# Nanobody swaps against a pentapeptide repeat protein

The target is a pentapeptide repeat-containing protein from Bacteroidetes bacterium HGW-Bacteroidetes-6.

Target sequence: MTTDFFSTITEAQNEGGSVNLSDKKFEDGSLENYQITDSYFERVEFFKMNFSAVAFVAVYFIDCQFIDCTFTDDCSFYKTEFHNCRLEKCRFNSGEFNKCEFYSIDFLINTCEKWSLDWSFFYSSDLRRNIFFDGSLKGTIFSECKMFGFKTERMSIDKDYLPKFDQIDMSEDGNSTDYGSSEEILSLICKID

Starting nanobody, numbered sequentially: EVQLVESGGGLVQAGGFLRLSCELRGSILSKYYVAWFRQAPGKEREFVAGMRRFTIYREFVKGRFTISRDNAKSTVYLQMSSLKPEDTAIYFCARTSDGFRALFLLEADYWGRGTQVTVSS

Folding the sequences together gives this model.
Amino acid sequence: MTTDFFSTITEAQNEGGSVNLSDKKFEDGSLENYQITDSYFERVEFFKMNFSAVAFVAVYFIDCQFIDCTFTDDCSFYKTEFHNCRLEKCRFNSGEFNKCEFYSIDFLINTCEKWSLDWSFFYSSDLRRNIFFDGSLKGTIFSECKMFGFKTERMSIDKDYLPKFDQIDMSEDGNSTDYGSSEEILSLICKID
Amino acid sequence: EVQLVESGGGLVQAGGFLRLSCELRGSILSKYYVAWFRQAPGKEREFVAGMRRFTIYREFVKGRFTISRDNAKSTVYLQMSSLKPEDTAIYFCARTSDGFRALFLLEADYWGRGTQVTVSS
């Protein structure tokens, strides 16, 4: 039995492109020019995977991990949900999380370039030590999140759809309830004068 | 047409419990994000707990409140325990197809009329 991700999803896929996978681990592989739609992934681990021009549309990730993965060439996540997931030390280059919702996730030590988070929702999540360049946060809401070391440069700003920050912990150890105002966090995160 | 009907509110002593119900008439419950909100006198309406496939809870109610559903009755429940005077409010249910982001913006498709919860010390 192969642990190759492409082979696994094509064998499991129904006529509509839907995949239902659980309890799988994928390492040192890739997926290119592919769309995964209306699919469910539970307790799936991705280690050192390369995703190029891959679209995830209406997908559920539950208790999944993406460690040291790359997402390039306009990878997109649209109306996709992450529940109790970890995305750590990943590189996101040219793509998007569009209208995605993230619940109780660890999104840590990631580098994002030309990556949009527009219209998304991060809830009760740990977002520390991420680096964003030339990206976008249009209309995105962060609530009850830890954001120490969430660094940005040259972010695209739309003043009609500024991101919102609710109960953001900016402490290094993630144990402070001394929250900054949304305006203070916005100024720091989006570099708005 | 779509109608959300809350019930189960009342007066309870601190430390007590209540179970609120929200019947979503005219809806297939599993297709929608459903949430409970509350509004205390003089305060803005605030998100309490929500569900669709999975549940989320505001920190101020975690461990004390549980949201659940019965699809056959198209009904969502909020089981409230360890109640505090600070929980005194009108509790509303709400529904949307657009995710919890929309609910946090108070942009629900439909709102119930609310049910009063009063917690005495």

All structures and effects here are computed by comparing predicted complexes, and none is measured.

## R101Y

The binder's CDR3 residue R101 lies against target W119, S120, F121 and I141, and hydrogen-bonds to E101 and the G139 backbone. What happens to predicted binding with R101Y?

It decreases. Tyrosine keeps the packing and the G139 bond, but the backbone bond to target E101 disappears. A flexible, positive side chain may suit this spot better than a ring.

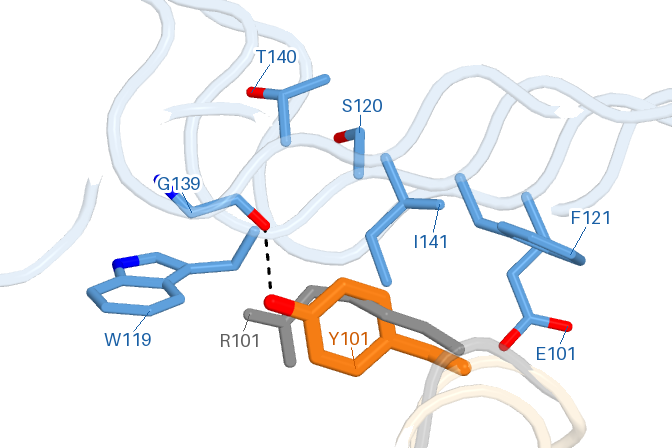
R101Y beside target E101, W119, F121 and G139, with the old side chain gray, the new orange and target residues blue. Only one of the repeated predictions is pictured each time, with dashes for its possible hydrogen bonds; the description keeps to bonds found in a majority of the models.

## I56Y and Y57V

In the binder's CDR2, I56 rests on target Y103 and Y123, while Y57 bonds to Y123 through its backbone. How do I56Y and Y57V alter modelled recognition?

Recognition worsens. Those contacts survive and Y56 adds a hydrogen bond to target H83, so the contacts do not explain the decline.

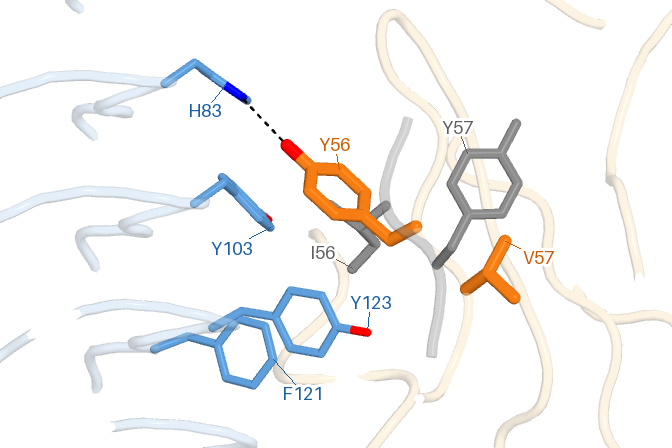
I56Y and Y57V with target H83, Y103 and Y123.

## Y33T and R58N

Binder Y33, in CDR1, hydrogen-bonds to target E81. R58, in CDR2, forms salt bridges with target E144 and D166 and a backbone bond to Y123. Does the Y33T/R58N variant retain less predicted affinity?

No, it retains about the same and is not kept. T33 has no steady contact, and N58 bonds to target Q167 instead. New salt bridges, from binder R52 to target E101 and binder R53 to target E81, may offset the losses.

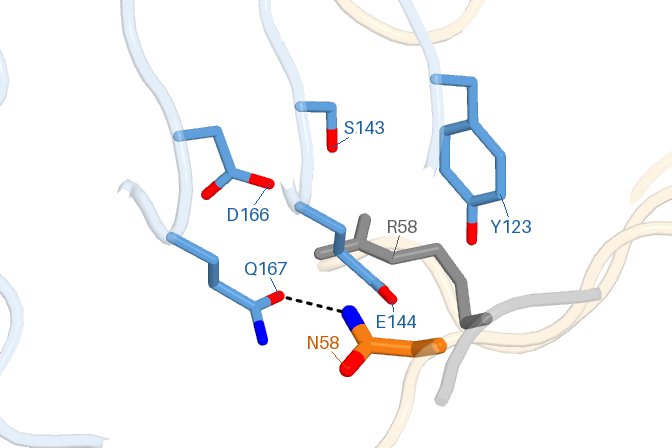
R58N with target E144, D166 and Q167.

## R53Y and G99I

Binder R53, in CDR2, leans on target Y40, and G99, in CDR3, grazes target E101. Do R53Y and G99I hurt predicted binding?

Yes, severely. No reliable bound arrangement emerges, so there are no contacts to interpret and neither swap can be singled out.

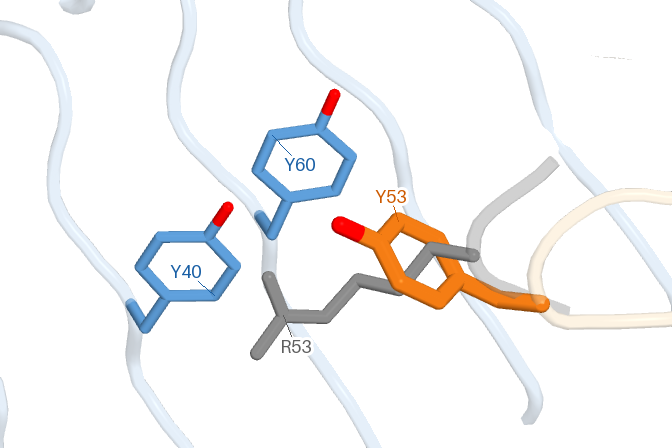
R53Y with target Y40 and Y60.

## R52N and R101Y

Binder R52, in CDR2, brushes target Y60 and E81, while R101 sits against the W119 to F121 stretch. Would a variant with R52N and R101Y lose grip in the model?

Yes, its grip would loosen. N52 makes no lasting contact. Y101 keeps the backbone bond to target E101 this time, suggesting that this bond is not enough to make up for losing arginine.

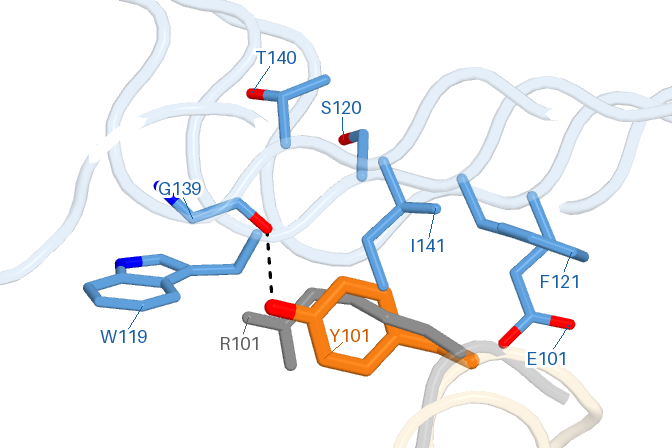
R101Y with target E101, W119, F121 and G139.

## R53F and R101W

Binder R53 contacts target Y40, and R101 reaches across W119, S120, F121 and I141. What happens to predicted binding with R53F and R101W?

It drops sharply. F53 only skims target Y60, W101 keeps just F121, and neighbouring binder F100 loses its hold on target E101 and F121. The bulky rings may fit poorly, though their effects cannot be separated.

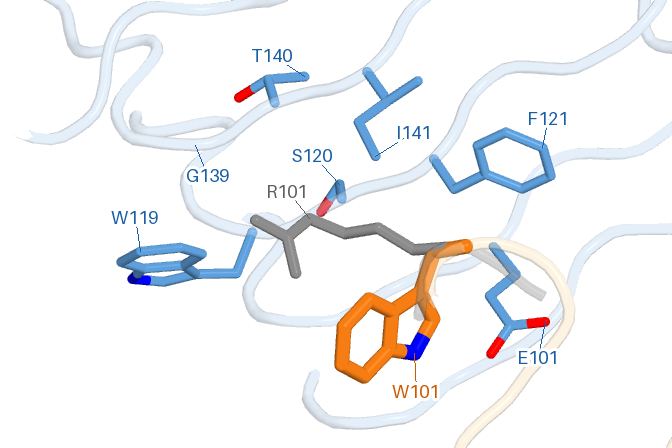
R101W with target W119, S120, F121 and I141.

## Y57L

Binder Y57 meets target Y123 through a backbone hydrogen bond. How does Y57L alter modelled recognition?

Recognition improves, making this the best design so far, and L57 carries forward. The backbone bond remains, and binder F54 gains contact with target Y103. A smaller side chain may help CDR2 settle, but that F54 contact also appears in weaker variants and cannot be the whole explanation.

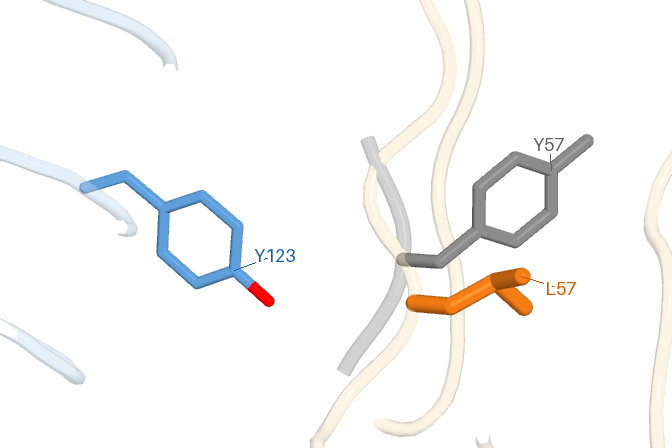
Y57L with target Y123.

## Y33E and G99R

Binder Y33 bonds to and rests against target E81, while G99 lies at the edge of target E101. Does the Y33E/G99R variant retain less predicted affinity than the best design so far?

Yes, far less. E33 loses contact, perhaps repelled by E81. R99 reaches target K99 and the W119 backbone, while binder F100 comes away from target Y103 and F121. Both variants that replace G99 fare badly, hinting that space is tight, though neither isolates that swap.

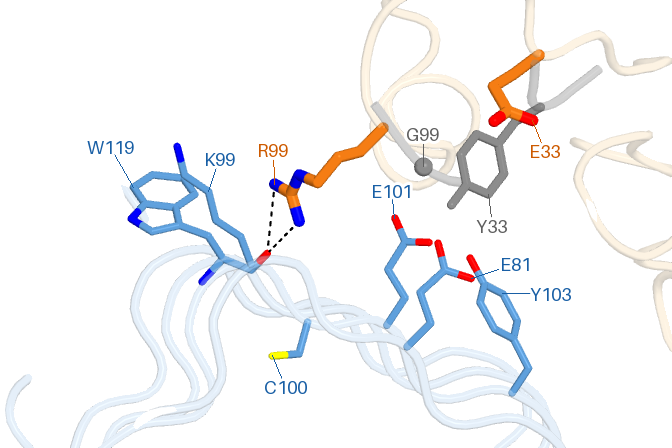
G99R and Y33E with target E81, K99, E101 and W119.

## Y33F and F104H

Binder Y33 hydrogen-bonds to target E81, and F104, in CDR3, sits by target F121. Do Y33F and F104H hurt predicted binding?

Yes, greatly, leaving no trustworthy model of the complex. Phenylalanine lacks the hydroxyl for bonding to E81, and histidine offers F121 a smaller, more polar ring. Either could contribute.

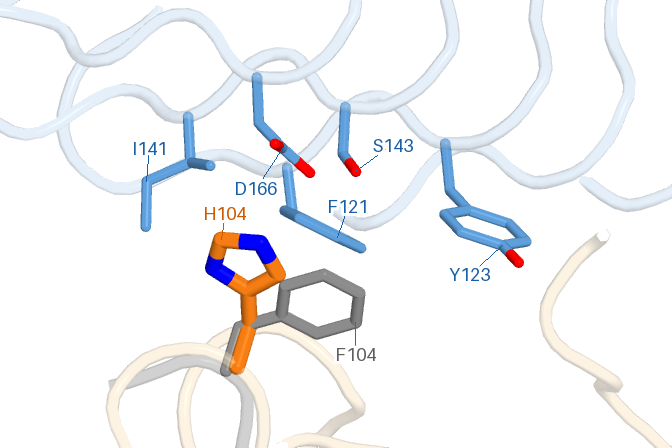
F104H with target F121, Y123 and S143.

## F54Y and R58M

Binder F54, in CDR2, covers target H83 and Y103, and R58 pairs with target E144 and D166. Would a variant with F54Y and R58M lose grip in the model?

Yes, its grip would loosen greatly. Y54 moves to target Y40 and I62, M58 lands on Y103 and Y123, and binder E59 loses its backbone bond to target E144. CDR2 appears to slide, possibly because no new salt bridges are gained as they are with Y33T/R58N.

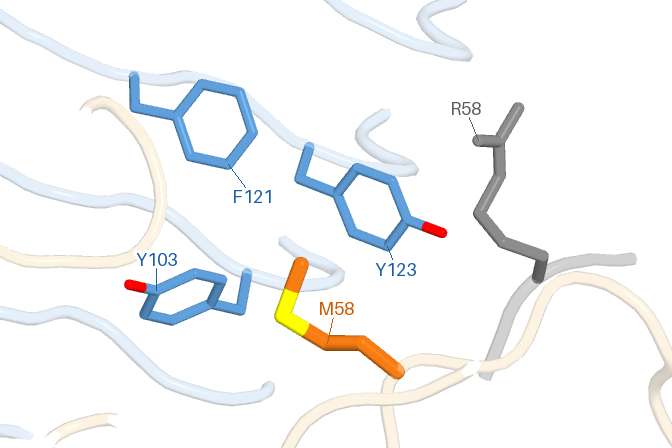
R58M with target Y103, F121 and Y123, the old binder overlaid on the new pose.

## L57I and F100Y

Binder L57 has a backbone bond to target Y123. F100, in CDR3, has one to target E101 and nestles against Y103 and F121. What happens to predicted binding with L57I and F100Y?

It increases, and both swaps join the best design so far. Each position keeps its contacts, while binder F54 extends to target S104 and Y123 and binder I56 leaves Y103. Better seating of F54 may explain the gain, which cannot be credited to either swap alone.

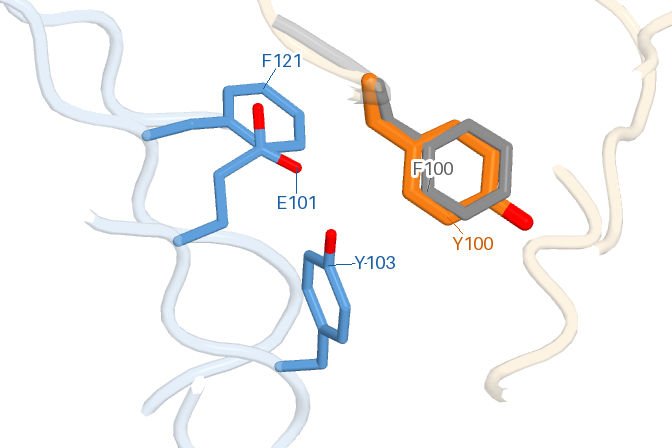
F100Y with target E101, Y103 and F121.

## F104Y and L105F

In CDR3, binder F104 touches target F121 and S143, and L105 lies against I141 and K164. How do F104Y and L105F alter modelled recognition?

Recognition worsens drastically, and the binder cannot be placed with any certainty. Enlarging adjacent side chains may crowd the loop, but no contacts are available to confirm this.

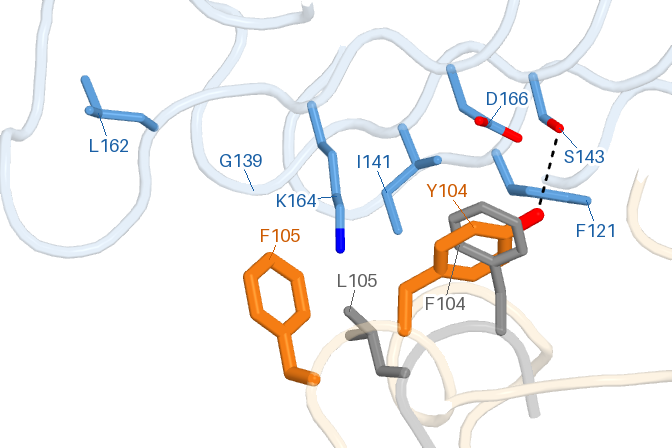
F104Y and L105F with target F121, I141, S143 and K164.

## F104Y

Binder F104 rests on target F121 and S143. Does F104Y alone retain less predicted affinity than the best design so far?

No, it retains about the same, and F104 stays. Tyrosine adds a hydrogen bond to target S143 and contact with I141, perhaps offset by losing the bonds from binder I57 to target Y123 and binder R58 to target E144. The previous result therefore points to L105F or the combination.

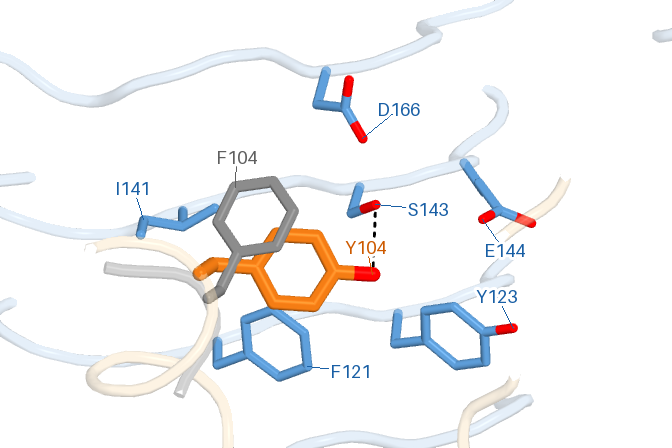
F104Y with target F121, I141 and S143.

## E59D and R101N

Binder E59, in CDR2, makes a backbone bond to target E144 despite their like charges, and R101 spans target W119, S120, F121 and I141. Do E59D and R101N hurt predicted binding?

Yes, badly. D59 keeps both the bond and the unfavourable charge pairing. N101 touches target I141 and bonds to the W119 backbone but loses arginine's other contacts. Its short reach is a likely cause, although E59D may contribute.

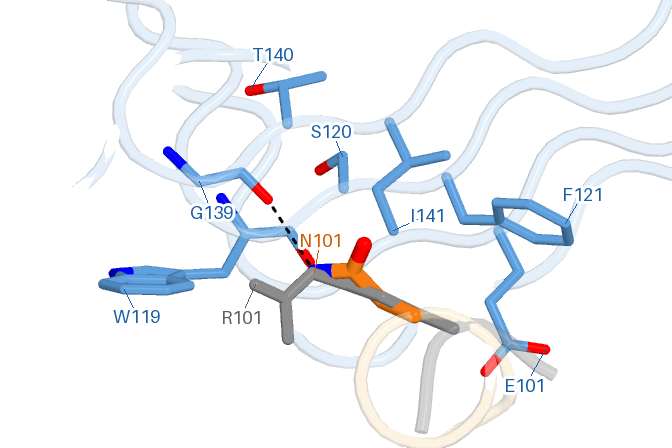
R101N with target W119, F121, G139 and I141.

## I56Q

Binder I56 now rests on target Y123 alone. Would an I56Q variant lose grip in the model?

Yes, its grip would loosen greatly. Q56 touches target Y103 and Y123, but binder F54 leaves Y103, S104 and Y123 and picks up I62. A compact, nonpolar residue at 56 probably helps seat F54, which would also fit the decline with I56Y/Y57V.

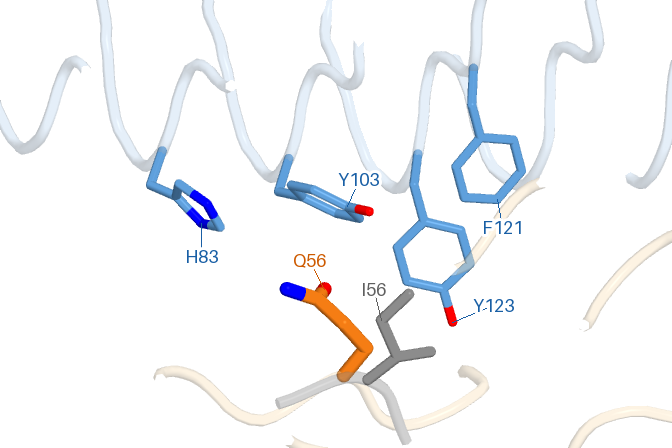
I56Q with target H83, Y103 and Y123.

## What the predictions favor

The best design overall carries Y57I and F100Y. It is predicted to bind better than the start, with a confidently modelled interface.

Final sequence: EVQLVESGGGLVQAGGFLRLSCELRGSILSKYYVAWFRQAPGKEREFVAGMRRFTIIREFVKGRFTISRDNAKSTVYLQMSSLKPEDTAIYFCARTSDGYRALFLLEADYWGRGTQVTVSS

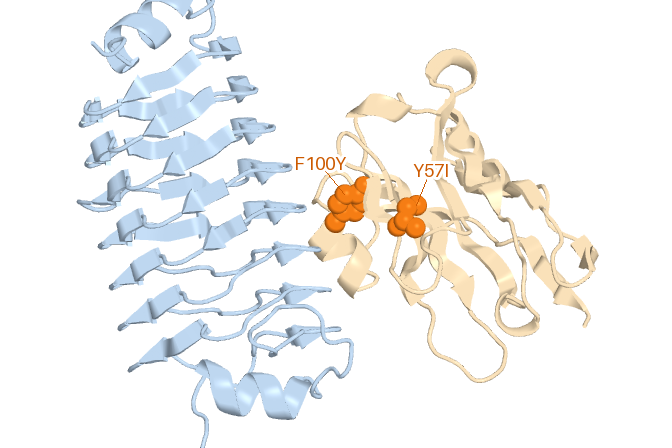
The final complex, with the target pale blue, the binder pale orange and changed side chains as orange spheres.

The predictions favor covering the target's aromatic Y103, F121 and Y123 with rings at binder positions 54, 100 and 104, supported by isoleucine at 56. Position 104 accepts phenylalanine or tyrosine, with leucine at 105 against target I141 and K164. Position 57 bonds through its backbone, and the best variants have leucine or isoleucine there.

Long, flexible arginine is favored at binder position 101, where every variant with a replacement does worse. Binder R58 complements the acidic target E144 and D166, and binder Y33 bonds to target E81, although one variant manages without both while forming other salt bridges.

The clearest swaps to avoid are glutamine at 56 and tyrosine at 101. Evidence from paired swaps also cautions against rings at 53, bulk at 99, histidine at 104 and phenylalanine at 105.